Designing a minibinder against thioredoxin

The chemical problem at this site on thioredoxin, a small redox protein, was how to cover a mixed surface. Greasy and aromatic side chains lay beside charged groups and exposed loop backbone. Burying nonpolar surface generally pays, but any polar group that loses its water in the process needs a new partner.

Target sequence: MSAVIEYNEDNYSNFEWFEGFAVIRFYANWCAPCVQNFPVFEQLAAHYATVKPEIKFGKINVDQSPILTLRYNVYGLPSTLIFKNGQIIQRIAGVKSLNEMKSIVDSMN

Starting binder, 66 residues: QSEEERFFESLVEFLKENGVIEPSEEFEFSPEGSAELFNLLRSRGGDEASEAVKEFMRENMPEDLQ

Predicted starting complex, target first:
């Protein structure tokens, strides 16, 4: 099972009301960079499941949840938003390497 | 004006043109304005609102912003 939770308009409160860090990837199946990079995002989530399991990792399909996507002002794909206690603290545009993403997540307090 | 702000303003205009929101309704490009628009579109409950936003994003959202 993937460590990455699919969020949508029915369950987004599970990360938005969460007291802690959530790393949320926005994607679409028509977005080739999204599809190509998703295994890297899964590897990122799996790594933190072993070393900082308190961090939530999730994804939102913009075709399935377009109104939720606009809620967070996401206007390009892929995008990764980091939430702390329900507030966006960082927006990461586009594809990053696994090591770049680890560096970002490791810098979080 | 940022590309994100221009995108947001174009989205709002698209929604007005398609009758999803009223021409007199205005929304800030801000976390508060985006939440307000989100809540409004959900309260109207229509697949029409979801389809309009989906259509706009599919036509206007860039891939791989790097």
């Amino acid at each position: 099972m993937s460590a990455v939770i699919e969020y949508n308009e029915d369950n987004y409160s599970n990360f938005e009301w969460f007291e802690g860090f959530a790393v949320i990837r926005f994607y679409a199946n028509w977005c080739a960079p999204c599809v190509q990079n998703f295994p890297v995002f899964e590897q990122l989530a799996a790594h933190y499941a072993t070393v900082k399991p308190e961090i939530k990792f999730g994804k939102i399909n913009v075709d399935q949840s377009p109104i939720l996507t606009l809620r967070y002002n996401v206007y390009g794909l892929p995008s990764t938003l980091i939430f702390k206690n329900g507030q966006i603290i960082q927006r990461i545009a586009g594809v990053k390497s696994l090591n770049e993403m680890k560096s970002i997540v490791d810098s979080m307090n | 004006q940022s590309e994100e702000e221009r995108f947001f303003e174009s989205l709002v205009e698209f929604l007005k043109e398609n009758g999803v929101i009223e021409p007199s309704e205005e929304f800030e490009f801000s976390p508060e304005g985006s939440a307000e628009l989100f809540n409004l579109l959900r309260s109207r409950g229509g697949d029409e609102a979801s389809e309009a936003v989906k259509e706009f994003m599919r036509e206007n959202m860039p891939e791989d912003l790097q």

Every structure and binding outcome here was predicted by a computer model, and none was measured. At the start, the binder's three helices lay against the target mainly between P66 and Y75, while its tail formed backbone hydrogen bonds with target L77. Each round made one swap in the parent, meaning the best design up to that point.

1. S34G produced weaker predicted binding. In the binder's second helix, S34 had made a hydrogen bond to target N73, whereas glycine only grazed target R71 and N73. Losing the hydroxyl was the likely cost, although glycine's poor fit in helices may have added to it. Serine stayed.

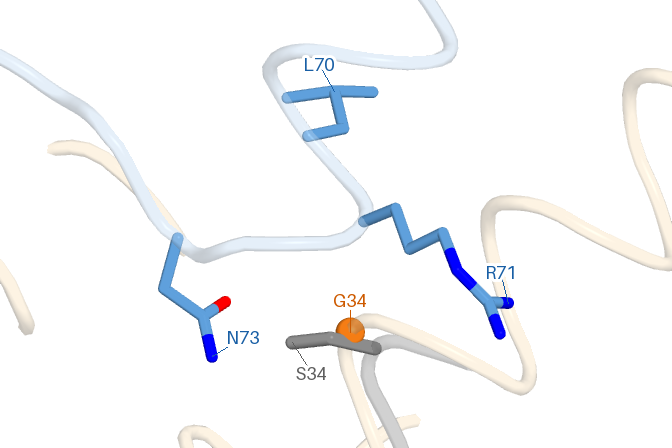
S34G beside target L70, R71 and N73, with the old side chain in gray, the new one in orange and target residues in blue. Throughout, dashed lines are the polar contacts of just the one model drawn; some don't hold up in repeat predictions, and the text doesn't count them.

2. With P31T, the parent was roughly matched as a predicted binder. Neither proline nor threonine kept up any contact with the target from this spot in the second helix, which probably explained the indifference. The swap was not carried forward.

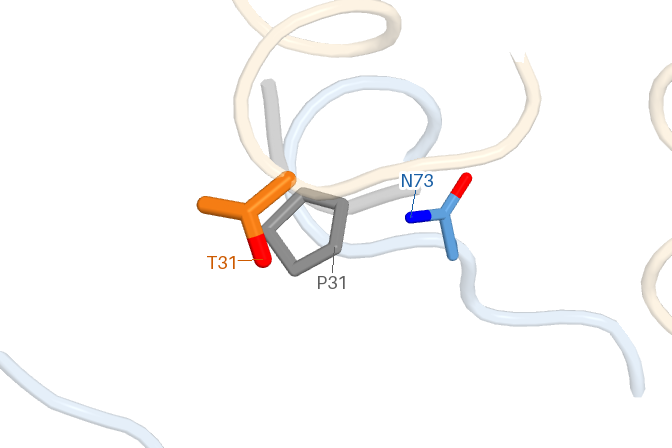
P31T, shown with target N73.

3. In silico, R42G lowered affinity sharply. R42, in the second helix, had only brushed target E9, Y12 and I67, yet the glycine variant could not be placed reliably on the target. Such light contacts did not explain so large a loss. Glycine may have loosened the helix, or the positive charge near target E9 may have mattered. Arginine was retained.

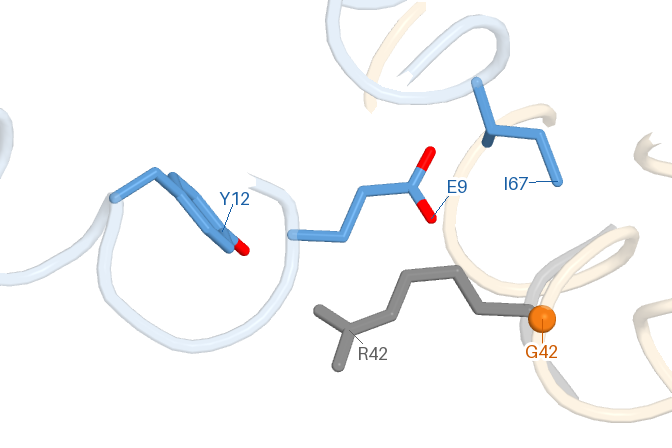
R42G with target E9, Y12 and I67.

4. The L41M variant was predicted to be a weaker binder than its parent. L41 had rested against target I67 from the second helix, and with methionine the binding arrangement became uncertain, leaving no new contacts to compare. Compact, branched leucine plausibly suited that nonpolar spot better than a longer, floppier chain. The parent stood.

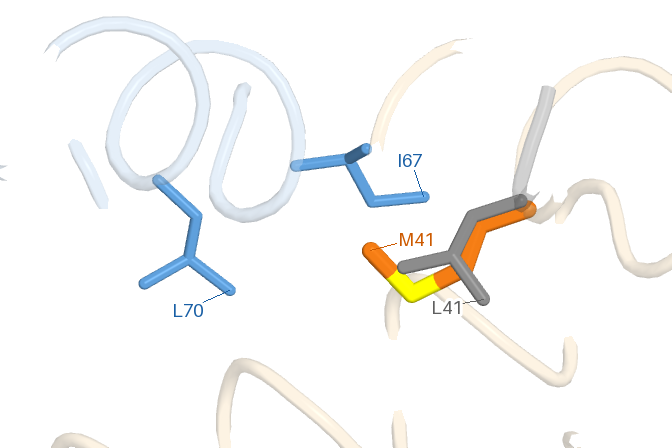
L41M near target I67 and L70.

5. What D64R produced was tighter predicted binding. In the binder's tail, D64 had held target L77 through a backbone hydrogen bond. Arginine kept that bond and also lay against target Y75, G76 and L77, while binder P62 gained contact with target Y75 and binder L65 with target P33. Arginine's hydrocarbon stem probably covered this loop better than a short carboxylate could. This variant became the parent.

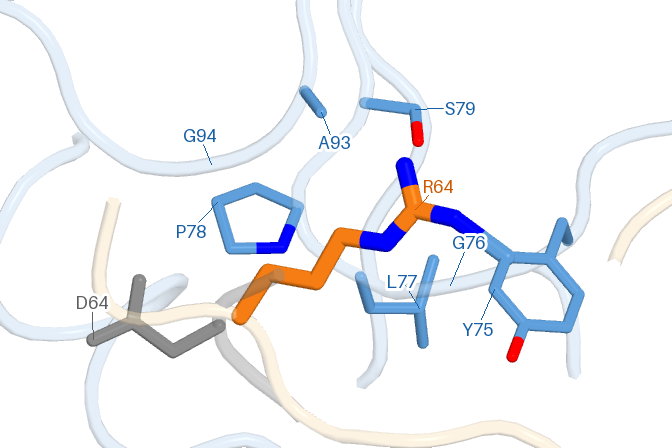
D64R with target Y75 through S79, A93 and G94.

6. After E63Y, the parent remained the better predicted binder. The tail's E63 had been touching target C31 and P33. Tyrosine kept both, added contact with target W30 and hydrogen-bonded to its backbone, but binder R64 lost touch with target Y75. Fitting the ring may have tugged the neighboring residue out of place, so a richer set of local contacts was no guarantee of a better interface.

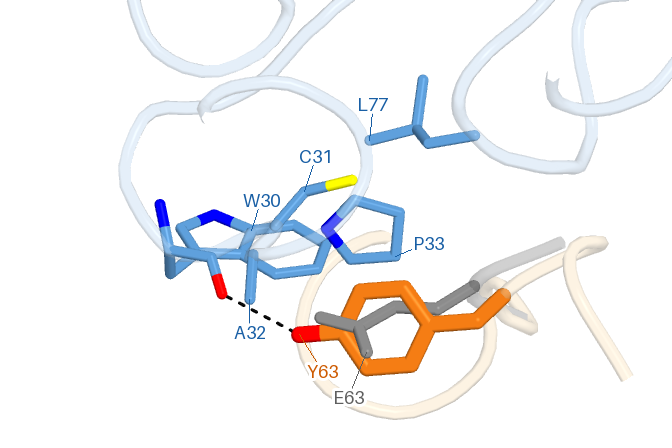
E63Y among target W30, C31, A32, P33 and L77.

7. R64L raised computed affinity by a large margin. Leucine preserved the backbone bond to target L77 and the contacts with Y75, G76 and L77, and it also reached target A93 and G94. In the first helix, binder E4 picked up target N73 and R91. The likely explanation was that leucine filled the space between two target loops without bringing a charge into it. L64 went forward in the new parent.

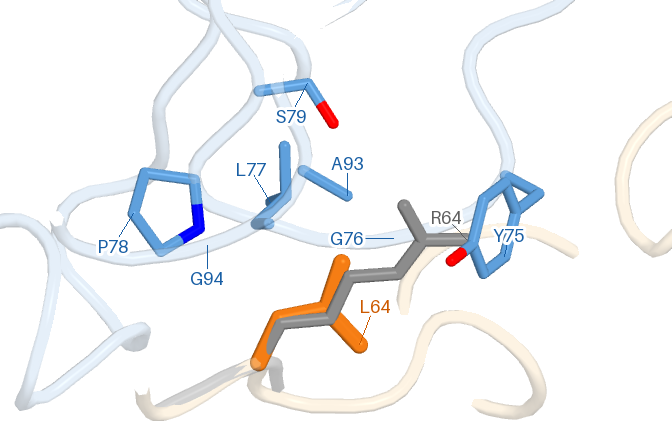
R64L with target Y75 through S79, A93 and G94.

8. The L64V variant came out as much the weaker binder in the model. Valine retained the backbone bond and still met target G76, L77, A93 and G94, but it missed Y75. Binder P62 also lost target Y75, and binder E4 lost target N73 and R91. Being nonpolar was apparently not enough, and leucine's extra reach seemed necessary to span the site. Leucine was kept.

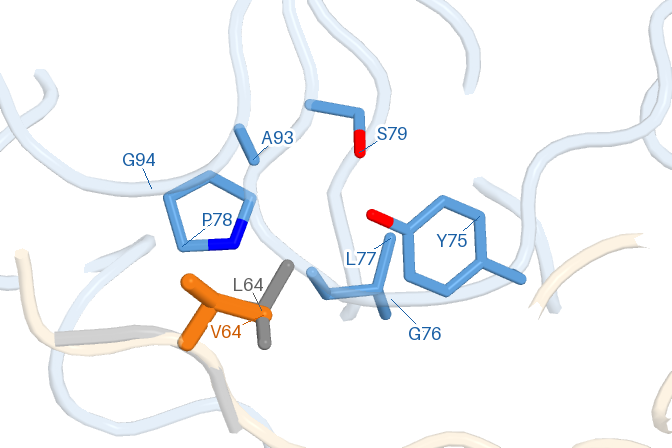
L64V beside target Y75, G76, L77, A93 and G94.

9. R58M left predicted binding about the same. From the third helix, R58 had leaned on target W30 and formed a salt bridge with target D63. Methionine kept only the tryptophan contact. This suggested that the salt bridge was worth little overall, as often happens when water competes for both charges. The parent did not change.

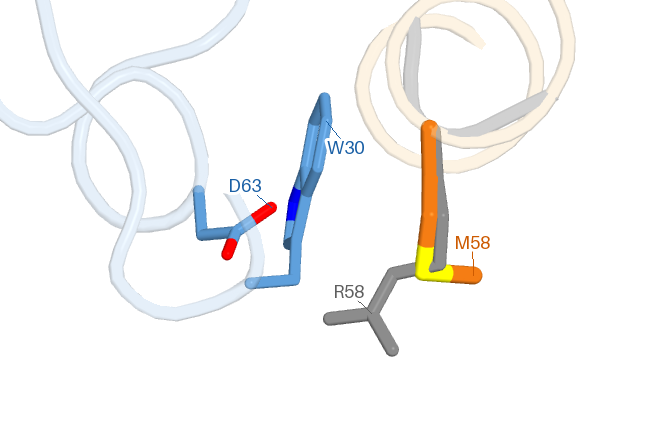
R58M with target W30 and D63.

10. S50R left the parent far ahead as a predicted binder. The small serine in the third helix had just skimmed target P66 and I67. Arginine pressed against P66 and made a salt bridge to target E9. Elsewhere, binder F8 met target L70 and binder E63 hydrogen-bonded to the backbone of target A32, but binder E4 lost target N73 and R91, and binder M61 lost target V74. Changes this widespread suggested that the added bulk had shifted the whole binder.

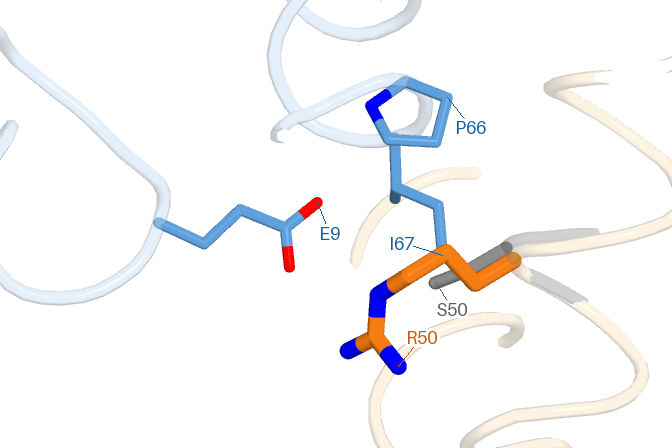
S50R near target E9, P66 and I67.

11. In silico, F7L cut affinity heavily. Both side chains touched target Y75 from the first helix, but with leucine, binder E3 lost that tyrosine and binder E4 lost target N73 and R91. Phenylalanine's broad aromatic ring probably made the better partner for the tyrosine and helped seat the start of the helix. F7 stayed.

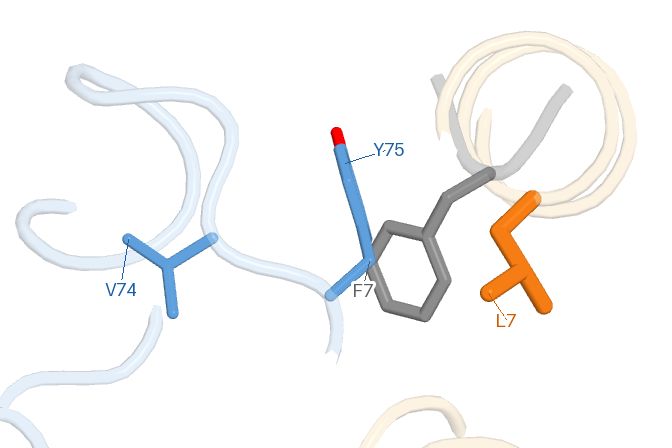
F7L beside target V74 and Y75.

12. The L11W variant was modelled as a far weaker binder and was dropped. Tryptophan contacted target L70 from the first helix, just as leucine had. Around it, binder F7 gained target V74 and binder M57 gained target V62, while binder E4 lost target N73 and binder P62 lost target Y75. The large ring seemed to have forced its surroundings into a poorer arrangement.

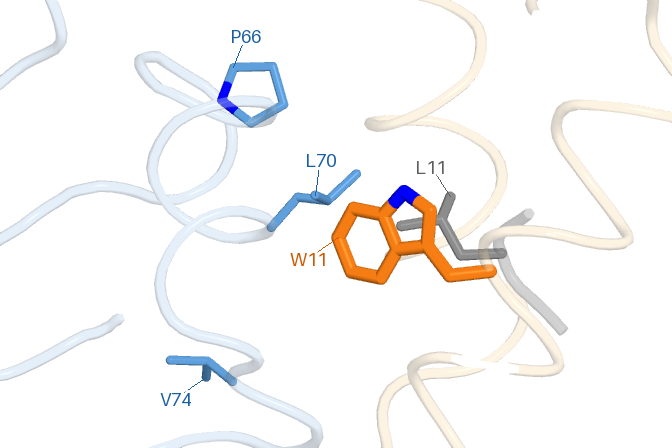
L11W with target P66, L70 and V74.

13. L11V produced essentially unaltered predicted binding. Valine maintained leucine's contact with target L70, so a smaller aliphatic side chain appeared sufficient here, in contrast to the same substitution at binder position 64. With nothing gained, the parent kept leucine.

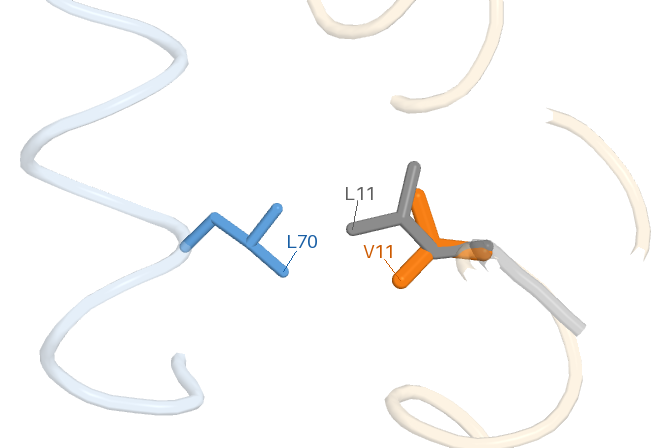
L11V next to target L70.

14. With R58K, the variant about equalled the parent in predicted binding. Lysine stayed against target W30 but, despite its positive charge, did not reproduce the salt bridge to target D63. As with methionine, a long side chain lying on the tryptophan seemed to be enough. Arginine remained in place.

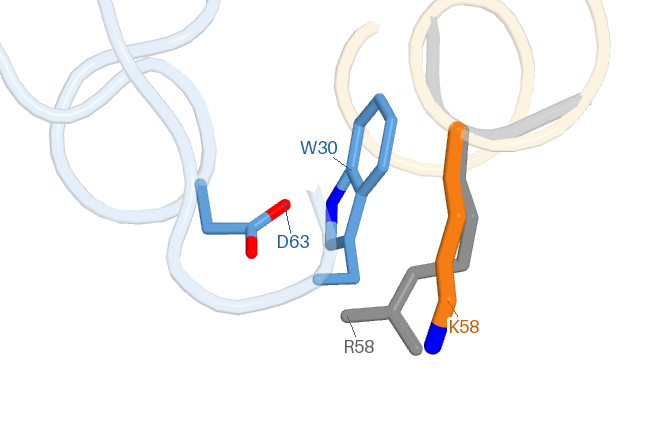
R58K with target W30 and D63.

15. Q66F greatly lowered computed affinity. The binder's terminal glutamine had made glancing contact with target V95, and phenylalanine found no lasting partner. Binder R42 gained a hydrogen bond to the backbone of target E9, but binder E4 lost target N73 and R91, and binder R58 lost its salt bridge. The local contacts did not account for the size of the drop, though an unpartnered greasy ring may have unsettled the tail. Glutamine was kept.

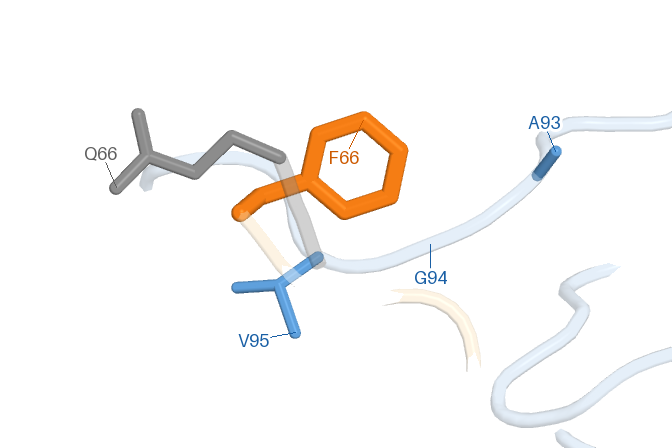
Q66F near target A93, G94 and V95.

16. The R58F variant was predicted to be neither appreciably stronger nor weaker than the parent. Phenylalanine held the contact with target W30 and gave up the salt bridge to target D63. Arginine, methionine, lysine and phenylalanine had all fared alike, so the position looked tolerant, with no evident net reward for an aromatic ring. The parent carried on.

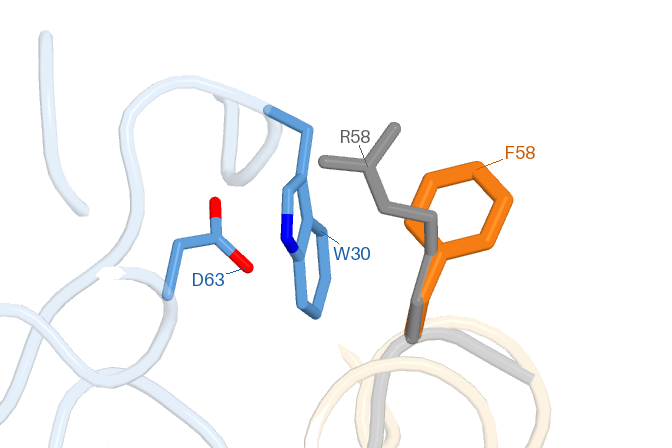
R58F with target W30 and D63.

17. L11Y gave weaker predicted binding and was set aside. Tyrosine still touched target L70, binder F7 gained target L70 and V74, and binder R42 hydrogen-bonded to the backbone of target E9. However, binder L37 came off target L70, and binder P62 came off target Y75. Taken with tryptophan and valine, this suggested that position 11 could spare some volume but had trouble housing an aromatic ring.

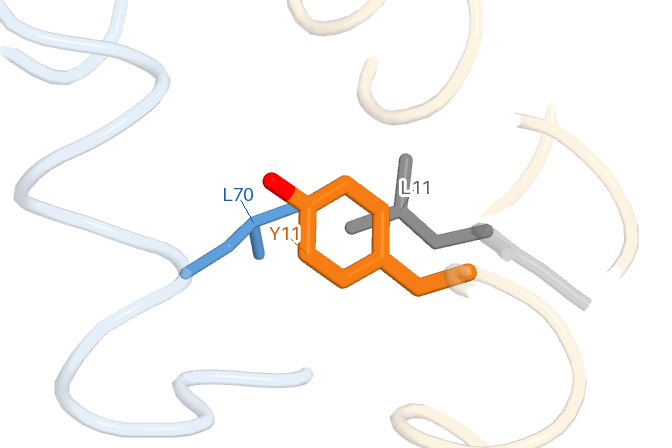
L11Y next to target L70.

18. When S34G was tried on the current parent, the parent was by far the better predicted binder. Serine had been contacting target R71 as well as hydrogen-bonding to target N73. Glycine managed only faint contact with target L70 and R71, and binder E4 lost target N73 and R91. The penalty was larger than in round 1, perhaps because serine now helped support those E4 contacts too. Serine stayed again.

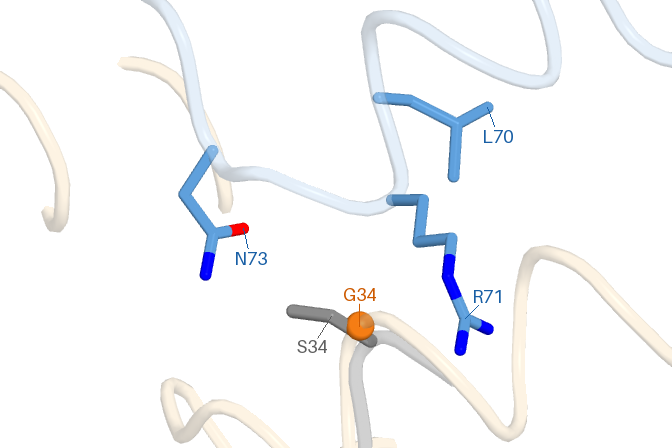
S34G with target L70, R71 and N73.

19. In silico, F38H raised affinity. In the second helix, F38 had nestled among target Y12, I67, L68 and R71. Histidine preserved all of those contacts, reached target E9, and hydrogen-bonded to both E9 and R71. Binder R42 also settled against target E9 and I67, forming a salt bridge with E9. Histidine probably suited this partly polar patch because it offered a flat ring that could also donate and accept hydrogen bonds. The swap was adopted.

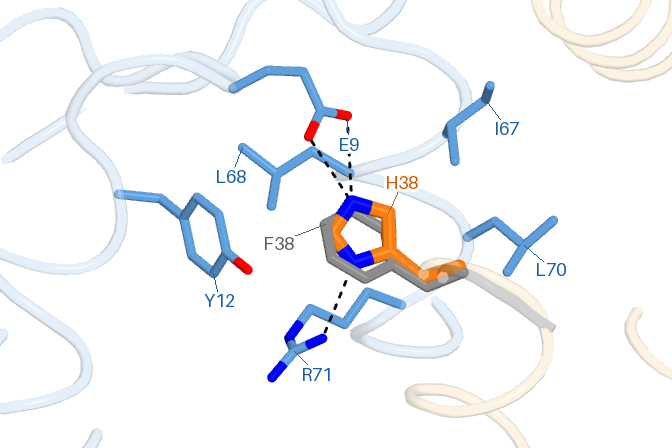
F38H among target E9, Y12, I67, L68, L70 and R71.

The best design overall carried F38H and D64L, the latter reached by way of arginine. It was predicted to bind far better than the starting design, and its interface was modelled with confidence.

Final sequence: QSEEERFFESLVEFLKENGVIEPSEEFEFSPEGSAELHNLLRSRGGDEASEAVKEFMRENMPELLQ

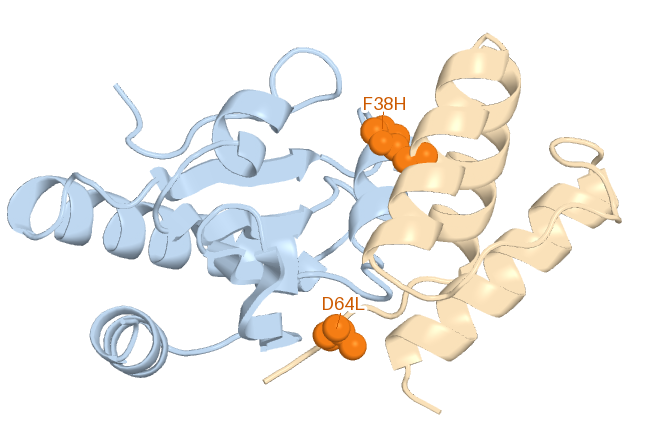
The whole final complex, with the target in pale blue, the binder in pale orange and the side chains that differ from the start as orange spheres.

For this target, the predictions favored a tail paired with the backbone of target L77 through binder positions 62 and 64, with leucine at 64 spanning from target Y75 to A93 and G94. In the second helix, they favored serine at 34 for target N73, histidine at 38 for target E9 and R71, leucine at 41 against target I67, and arginine at 42 near target E9. In the first helix, they favored phenylalanine at 7 against target Y75 and a modest aliphatic residue, leucine or valine, at 11 against target L70. Binder L37, V53, M57 and M61 supplied further nonpolar contact but were never varied. Position 58 accepted every side chain tried, each of which reached target W30, and position 31 took threonine as readily as proline.

The predictions argued against glycine at binder positions 34 and 42, leucine at 7, methionine at 41, arginine at 50, a short side chain at 64, and the aromatic rings tried at 11, 63 and 66. They favored new hydrogen bonds and salt bridges where the existing packing survived, and disfavored those that came with lost contacts around target N73 to Y75.